Mutating an antibody Fv against an Hfq-related protein

The target was an Hfq-related domain-containing protein from Synechococcales, possibly a single domain of the full protein. Its site combined a largely nonpolar strand surface with neighbouring loops, one of them rich in serine and aspartate. All structures and binding outcomes described here were computed, not measured.

Target sequence: MEPSSFDPSLPSIRLLQTWIREKKILSLELSEGRRLIGVLIWQDQHCLALQPSDSDDPVLISRSAMLLVRPLPRGL

Starting Fv: VH: QVQLQESGPGLVKPSQTLSLTCSFSGFSLSTPFTSEGWIRQPSGKGLEWLAYISYDDKKIYNPSLKSRLTISKDTSKNQVSLKITSVTAADTAVYFCARVGLIEIAYWGQGTLVTVSS VL: DIQMTQSTSSLSASVGDRVTITCRASQRISGYLAWYQQKPGKAVKLLIYYSYLLRSGVPSRFSGSGSGTDYTLTISSLQQEDFATYFCQQSYTDHYTFGQGTKLEIK

Co-folded model of the target and the binder:
């Protein structure tokens, strides 16, 4: 079972919240090898909400489905 | 399904203003982190981006053309428009409207030919 | 602005051939590269974004690769509907620029 409460002080949660605030373009690697590129809109106890680059509709991603999340490099 | 349809004059005389409109369906112009805009292609030549307008109304113009371009959107009609002032024969091209995602141009219209001829 | 160069303006090939189209950026673009297919009178189609990610609905015979300044589009077994012009585009900066295009013709 997932933790019973959302702890915003966790380093991972704080980093994700920083990326949401900064509107970082992220690469997400999911279970079964699927990769998405998008911007996180919000997060809650169970999910991240992503606006993907290849779709007009946001998607919810279960925290348990994520393998890697990283920003895409940008040279400006 | 996403659809983009250009509407333009076909023929414009030199020194006049070229006006183009793109009608969008299948999504909202307010979708976060997207932009809509215009790209042109002279016959047998390369593509040149012209302008984009973002979901939050930021406008980005091609610097070499900026003084002649105006982009605008009407969210109630789901339309994006471009004006090009003081046209010359160099502005003869196929004009495409486009929907731009985060790092790619996700959808293009079929293009509309505009000829500038005296 | 970042210049995008496709050194080959046209290629002749036959159905079934493996075709590789190249694109070079004037500076490092960190994989921010898309490939498009253009046919006369038709809407341009996005094939590949972020250098290697295949757009949904694009046949798996299309693939992209590359890094830094050098990128390629490969069609593993050319089909009759693949004769078109292909061009690359960088999105590393806000000022998108395009390659000149490579026209793929029937041999």
């Amino acid at each position: 079972m997932e933790p019973s409460s959302f702890d915003p002080s966790l380093p991972s949660i704080r980093l994700l919240q920083t990326w949401i605030r900064e509107k970082k373009i992220l690469s997400l690697e999911l279970s079964e090898g699927r990769r998405l590129i998008g911007v996180l809109i919000w997060q809650d106890q169970h999910c991240l909400a992503l606006q993907p680059s290849d779709s007009d509709d946001p998607v919810l991603i279960s925290r348990s489905a994520m393998l890697l999340v990283r920003p895409l490099p940008r040279g400006l | 399904q996403v659809q983009l349809q250009e509407s333009g004059p076909g023929l414009v005389k030199p020194s006049q203003t070229l006006s183009l409109t793109c009608s969008f369906s299948g999504f909202s112009l307010s979708t976060p982190f997207t932009s809509e805009g215009w790209i042109r292609q002279p016959s047998g030549k390369g593509l040149e981006w012209l302008a984009y307008i973002s979901y939050d109304d930021k406008k980005i113009y091609n610097p070499s053309l900026k003084s002649r371009l105006t982009i605008s959107k009407d969210t109630s009609k789901n339309q994006v428009s471009l004006k090009i002032t003081s046209v010359t024969a160099a502005d003869t091209a196929v004009y495409f409207c486009a929907r731009v995602g985060l790092i790619e141009i996700a959808y293009w219209g079929q293009g509309t030919l505009v000829t500038v001829s005296s | 602005d970042i210049q995008m160069t496709q050194s080959t303006s046209s290629l002749s090939a036959s159905v079934g051939d493996r075709v590789t189209i190249t694109c070079r950026a004037s500076q490092r673009i960190s994989g921010y590269l898309a490939w498009y297919q253009q046919k006369p009178g038709k809407a341009v189609k996005l094939l590949i974004y972020y250098s290697y990610l295949l757009r949904s609905g694009v046949p798996s015979r299309f693939s992209g690769s590359g890094s830094g300044t050098d990128y390629t589009l490969t069609i593993s077994s050319l089909q009759q509907e693949d004769f078109a012009t292909y061009f690359c585009q960088q999105s590393y900066t806000d000022h998108y620029t395009f390659g000149q295009g490579t026209k793929l013709e029937i041999k």

Binder residues are marked HC (heavy chain) or LC (light chain), and unmarked residues belong to the target. Numbering is sequential along each chain and follows no antibody scheme.

In the starting model, HC L102, HC I103, LC Y49, LC Y50 and LC L53 covered the target surface around I25, I37 and V39. HC F33 lay against K23, V39 and Q51. HC F27, HC R99 and HC E104 faced the acidic S53–D56 loop, while LC Y32 and LC Y92 met the C-terminal stretch from L72 to G75. Each round was compared with the parent, meaning the best design up to that point.

Round 1. HC I103P + LC Y92F was predicted to destabilize the complex severely, and the parent was kept. HC I103 in CDR-H3 had rested on target I37, and LC Y92 in CDR-L3 on R74 and G75. The mutant could not be placed reliably on the target. Proline restricts the backbone and may have distorted CDR-H3, whereas phenylalanine only removed a hydroxyl, but the two effects were not separated.

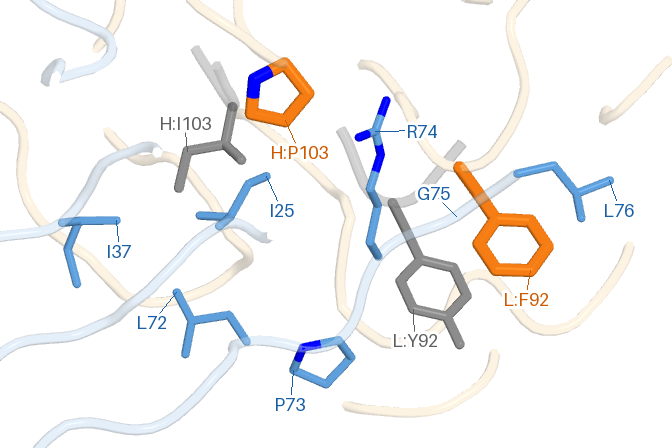
LC Y92F + HC I103P near target I37, R74 and G75, with old side chains in gray, new ones in orange and target residues in blue. In every panel, a dashed line is a polar contact in that particular model; the text counts only contacts that most of the models share.

Round 2. With HC L102P, predicted binding was weaker, so the mutation was dropped. This CDR-H3 leucine had spanned target I25, G38, V39 and S53, and the proline variant had no dependable binding geometry. Loss of the leucine's nonpolar reach, a change in loop shape, or both could have been responsible.

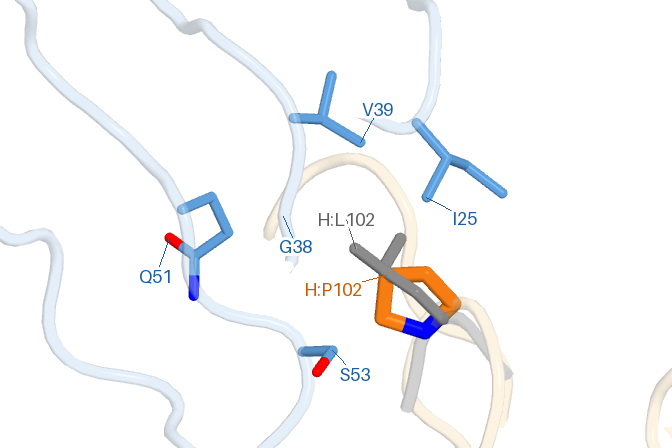
HC L102P beside target I25, G38, V39 and S53.

Round 3. HC T34I left predicted binding about the same and was not adopted. The CDR-H1 threonine had made no lasting contact with the target, and isoleucine only grazed D56. A nonpolar side chain probably had little to offer this polar loop.

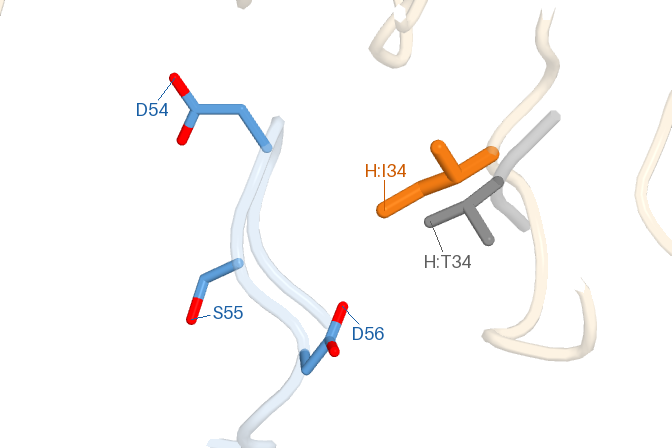
HC T34I facing target D54, S55 and D56.

Round 4. LC Y92A was predicted to be harmless, and the parent stayed. The tyrosine's packing against target R74 and G75 disappeared, and alanine made no steady contact in its place. The ring therefore seemed dispensable, which pointed toward HC I103P as the likelier problem in round 1.

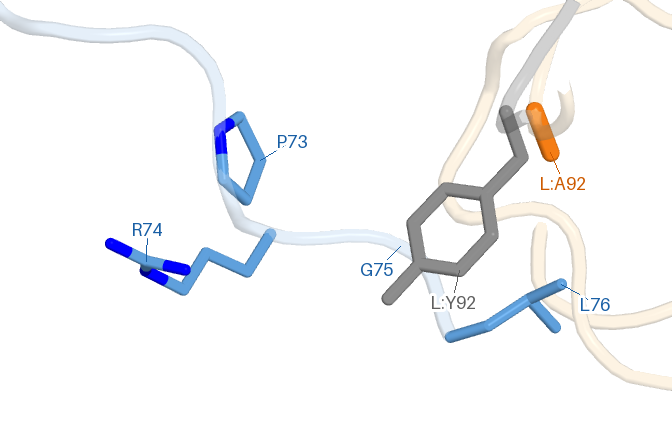
LC Y92A alongside target P73, R74, G75 and L76.

Round 5. LC Y52D was predicted to boost binding, and this variant became the parent. In CDR-L2, the tyrosine had formed a hydrogen bond with target R35, and aspartate replaced it with a salt bridge. A carboxylate complements both the positive charge and the hydrogen-bond donors of arginine, which plausibly explained the gain.

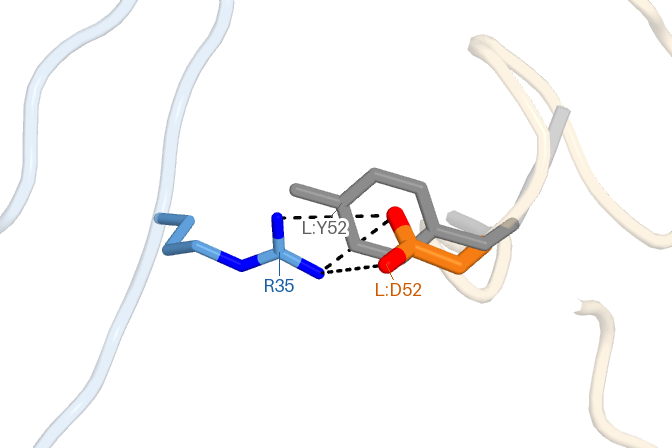
LC Y52D opposite target R35.

Round 6. HC F33T + HC E104N was predicted to be neutral and was not carried forward. In CDR-H1, threonine retained the phenylalanine's contacts with target K23 and V39 but lost Q51. In CDR-H3, asparagine kept the glutamate's hydrogen bond to S53 and traded packing there for a bond to its backbone. Elsewhere, HC V2 and HC R99 gained packing against D56, and HC Y107 against S55. These gains and losses may have offset one another.

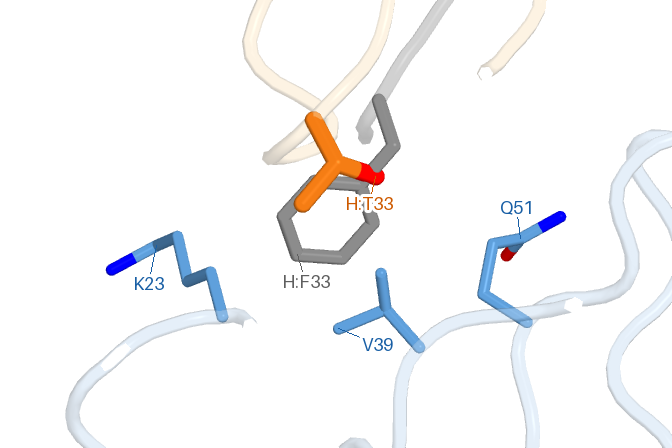
HC F33T with target K23, V39 and Q51.

Round 7. The HC I103E variant was predicted to bind far more weakly and was discarded. In the parent, the isoleucine had nestled against target I37 and L72, but with glutamate no reliable arrangement of the complex emerged. Placing a carboxylate among these nonpolar side chains would probably have stripped it of water without supplying a partner charge.

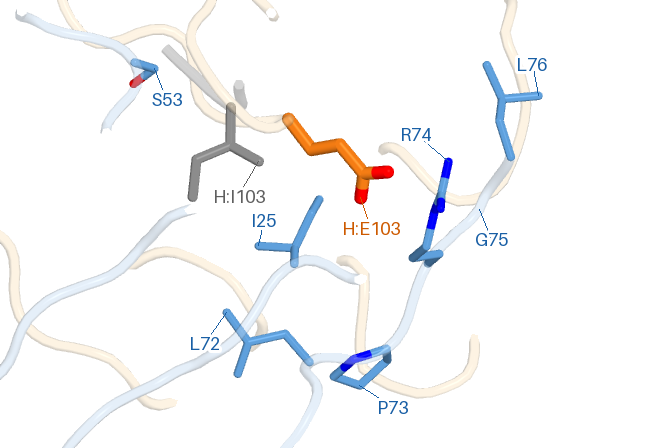
HC I103E with target I25, S53 and the L72–L76 stretch.

Round 8. HC F27D + HC F33K was predicted to diminish binding, leaving the parent in place. Both mutations removed aromatic rings from CDR-H1. HC F27 had lain against target D56, which aspartate scarcely reached, and HC K33 held on to Q51 but lost K23 and V39. LC R55 gained a hydrogen bond to the D54 backbone, while LC Y32 lost its packing against L72. Each mutation put a charge near a like charge (D56 and K23, respectively), so repulsion or lost packing at either position could have contributed.

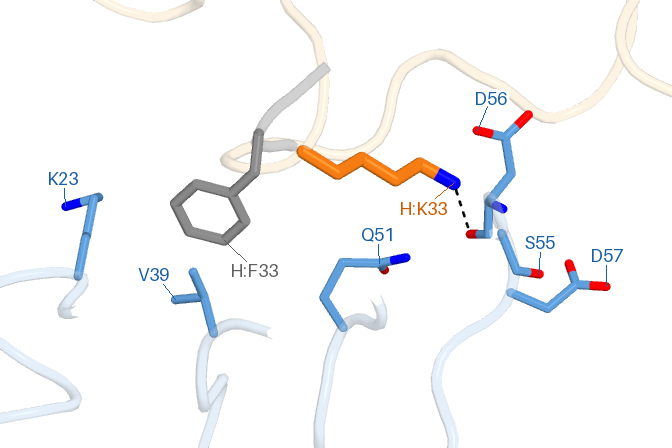
HC F33K near target K23, V39 and Q51.

Round 9. HC T34K was predicted to stabilize the complex and joined LC Y52D in the parent. Threonine had only brushed target D56, whereas lysine donated hydrogen bonds to the backbone of P52, S53 and S55. The HC L102 backbone also gained a hydrogen bond to S53. Unlike the isoleucine of round 3, lysine had a long reach and an ammonium tip, which apparently suited the carbonyl oxygens of this acidic loop.

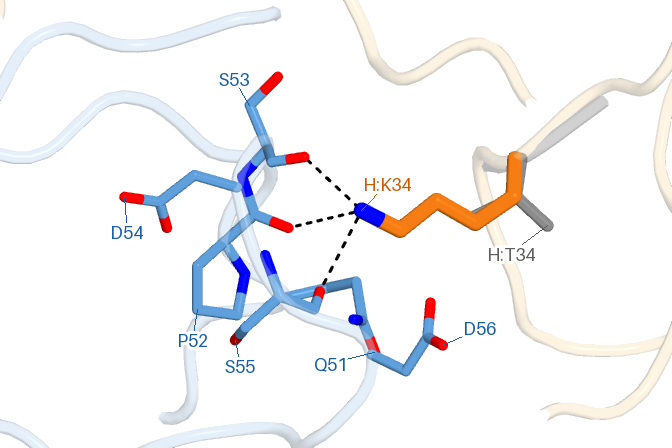
HC T34K beside the target segment from Q51 to D56.

Round 10. HC Y55W + LC Y32W made no appreciable difference to predicted binding, and neither mutation was kept. At HC position 55 in CDR-H2, either ring only skimmed target K23. In CDR-L1, LC W32 preserved the tyrosine's packing against L72 and P73 and its hydrogen bond to the P73 backbone, while also reaching I25 and R74. LC D94 gained a salt bridge with R74. The contacts did not explain why this broader interface brought no benefit.

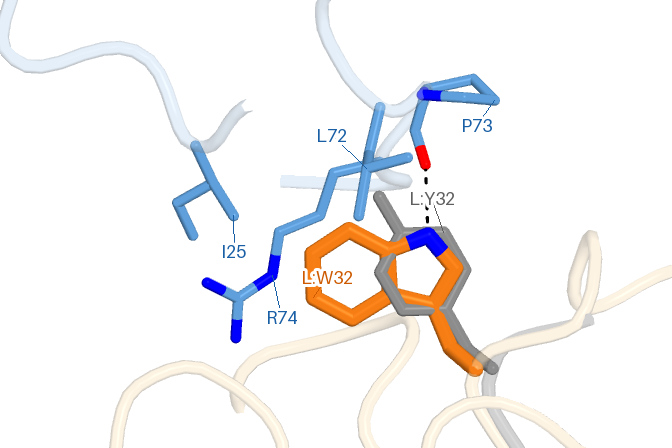
LC Y32W among target I25, L72, P73 and R74.

Round 11. HC E104D was predicted to be harmful, so glutamate remained. Aspartate still formed a hydrogen bond with target S53 but no longer packed against it, and LC Y49 lost its hydrogen bond to D54. Shortening alone seemed an incomplete explanation, since the similarly sized asparagine had been tolerated within the round 6 pair. A negative charge on a shorter side chain may have been poorly placed beside the acidic loop.

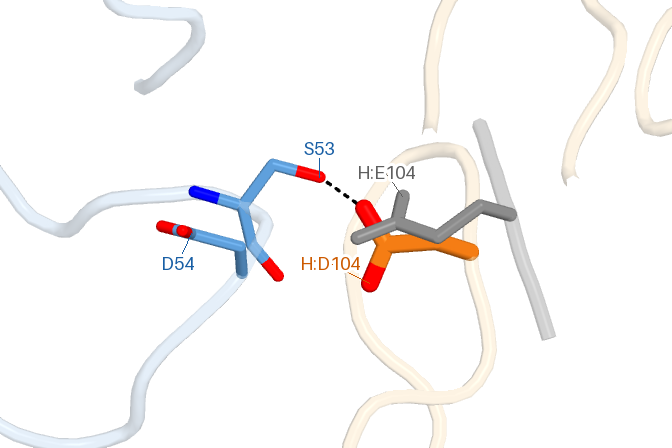
HC E104D next to target S53 and D54.

Round 12. Predicted binding was weaker with HC R99I, and the parent was retained. The arginine at the base of CDR-H3 had formed a salt bridge with target D56, while isoleucine found no consistent partner. The hydrogen bonds from HC K34 to the P52 backbone and from the HC L102 backbone to S53 also vanished. The salt bridge thus appeared to help hold the target loop in position for neighbouring contacts.

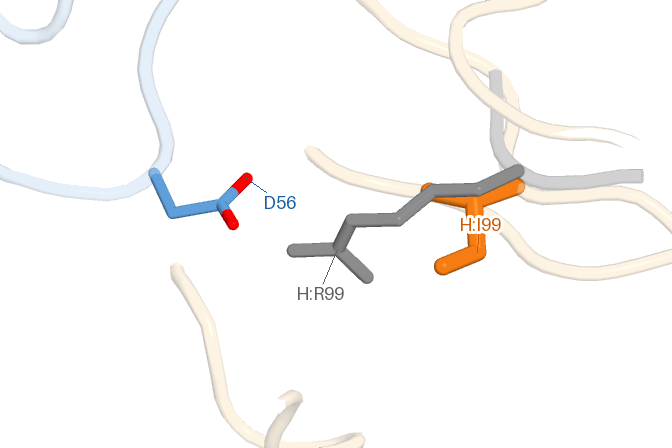
HC R99I opposite target D56.

Round 13. LC Y92A, now made in the parent carrying LC Y52D + HC T34K, was again predicted to be harmless and was not adopted. Here the tyrosine had rested on target G75, and alanine made only glancing contact with L76. Similar results in both backgrounds suggested that this ring contributed little.

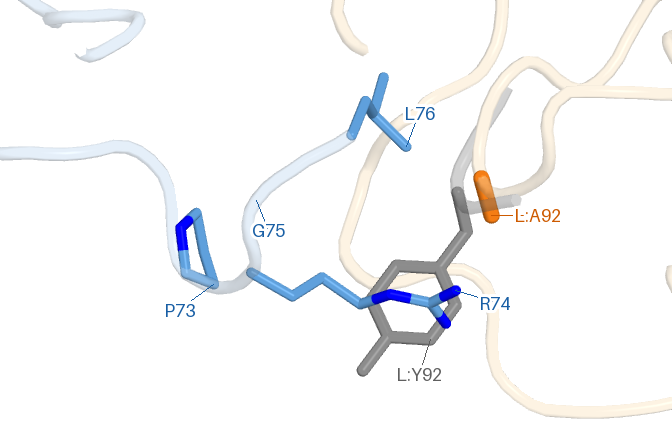
LC Y92A near target residues P73 to L76.

Round 14. LC Y32W on its own left predicted binding essentially unchanged, so the parent stood. Tryptophan kept the packing against target L72 and P73 and the hydrogen bond to the P73 backbone, and added contact with R74. That arginine also gained a hydrogen bond with the LC T93 backbone and a salt bridge with LC D94, while LC Y49 lost its packing against D54. Contacts so near the target's C-terminus may have been worth little if that stretch was mobile.

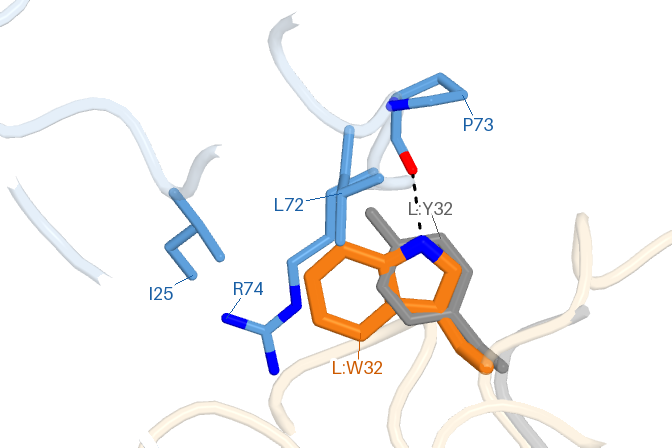
LC Y32W with target I25, L72, P73 and R74.

Round 15. The HC R99Y + LC Y92R variant was predicted to bind more weakly and was set aside. HC Y99 packed against target D56 and formed a hydrogen bond with it, but the salt bridge was gone. LC R92 lay against R74, whereas the tyrosine had met G75. The lost charge pair was a plausible cause given round 12, although bringing two arginines together could also have carried a cost.

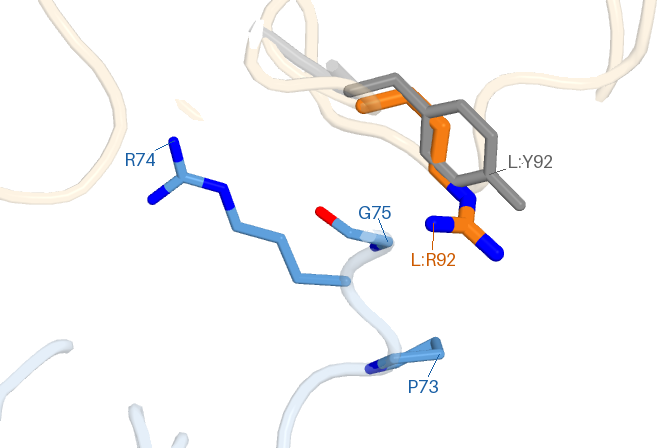
LC Y92R beside target P73, R74 and G75.

Round 16. HC I103V + HC A106T was predicted to be helpful, and both CDR-H3 mutations entered the parent. Isoleucine had packed against target I37 and L72, while the smaller, still nonpolar valine only lightly touched these residues and S53. Alanine had made no steady contact, and threonine now packed against D54. The new contact or an easier fit of the loop might have explained the gain, but neither mutation was tested alone.

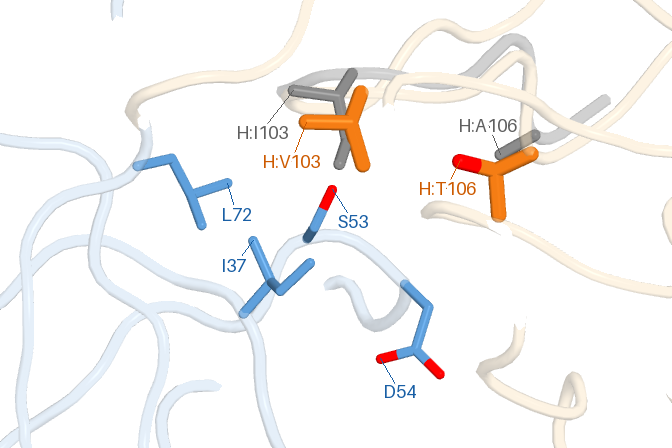
HC I103V + HC A106T with target I37, S53, D54 and L72.

Round 17. HC P32L was predicted neither to boost nor to diminish binding and was not kept. The CDR-H1 proline had just reached target Q51, and leucine made similarly faint contact with Q51 and I41. The position seemed too peripheral for a larger nonpolar side chain to bury much surface.

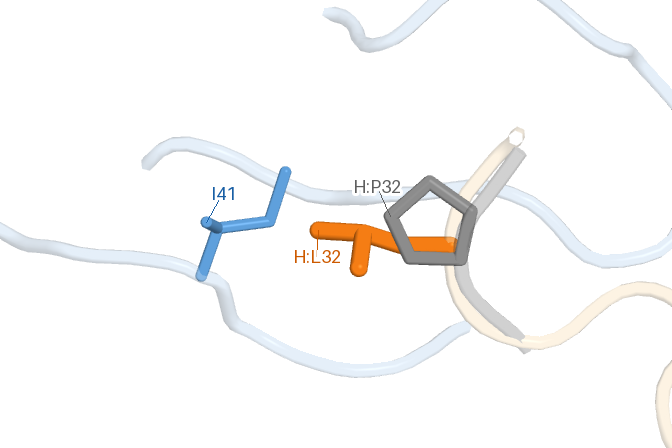
HC P32L near target I41.

Round 18. For HC S30T + HC E104Q, predicted binding was about level with the parent, which was retained. Neither serine nor threonine at HC position 30 in CDR-H1 engaged the target steadily. Glutamine kept the glutamate's hydrogen bond and packing with S53 and added a bond to its backbone, while HC T106 lost its packing against D54. Together with round 6, this suggested that HC position 104 did not need a negative charge.

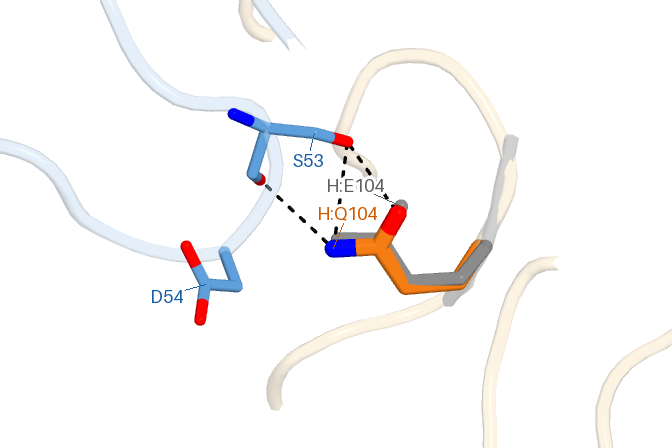
HC E104Q facing target S53 and D54.

The best design overall came from round 16 and carried HC T34K + HC I103V + HC A106T + LC Y52D. It was predicted to bind far more tightly than the starting Fv, and its interface was modelled with confidence.

Final Fv: VH: QVQLQESGPGLVKPSQTLSLTCSFSGFSLSTPFKSEGWIRQPSGKGLEWLAYISYDDKKIYNPSLKSRLTISKDTSKNQVSLKITSVTAADTAVYFCARVGLVEITYWGQGTLVTVSS VL: DIQMTQSTSSLSASVGDRVTITCRASQRISGYLAWYQQKPGKAVKLLIYYSDLLRSGVPSRFSGSGSGTDYTLTISSLQQEDFATYFCQQSYTDHYTFGQGTKLEIK

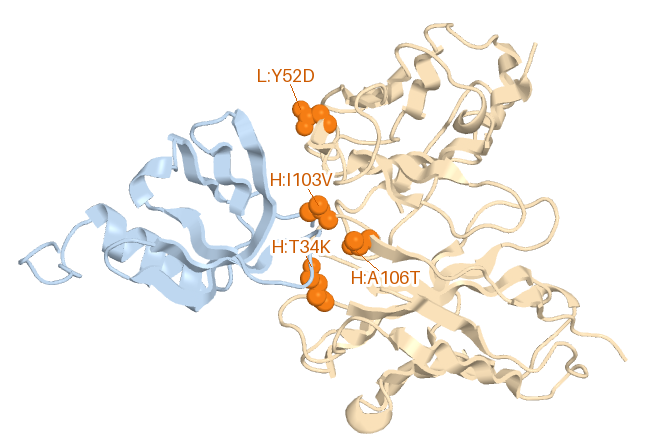
The whole final complex, with the target in pale blue, the binder in pale orange and the side chains that differ from the start as orange spheres.

Overall, the predictions favored a nonpolar centre flanked by well-matched charges. In the centre, HC L102 covered target I25, G38 and V39, LC Y50 and LC L53 lay on I37, and HC position 103 suited an aliphatic residue such as isoleucine or valine. The acidic loop favored positive side chains, with HC K34 bonding to its backbone and HC R99 pairing with D56. Target R35 favored aspartate over tyrosine at LC position 52. Around these anchors, HC position 104 accepted glutamate or an amide as a partner for S53, while LC Y49 and HC T106 met D54, the threonine having been favored only as part of a pair with HC V103.

The predictions argued against proline at HC position 102 and probably 103, glutamate at HC 103, aspartate at HC 104, loss of HC R99, and the joint replacement of HC F27 and HC F33 by charges like those of the nearby target residues. Along the target's C-terminal stretch they were largely indifferent, since neither enlarging LC Y32 nor trimming LC Y92 appreciably changed predicted binding.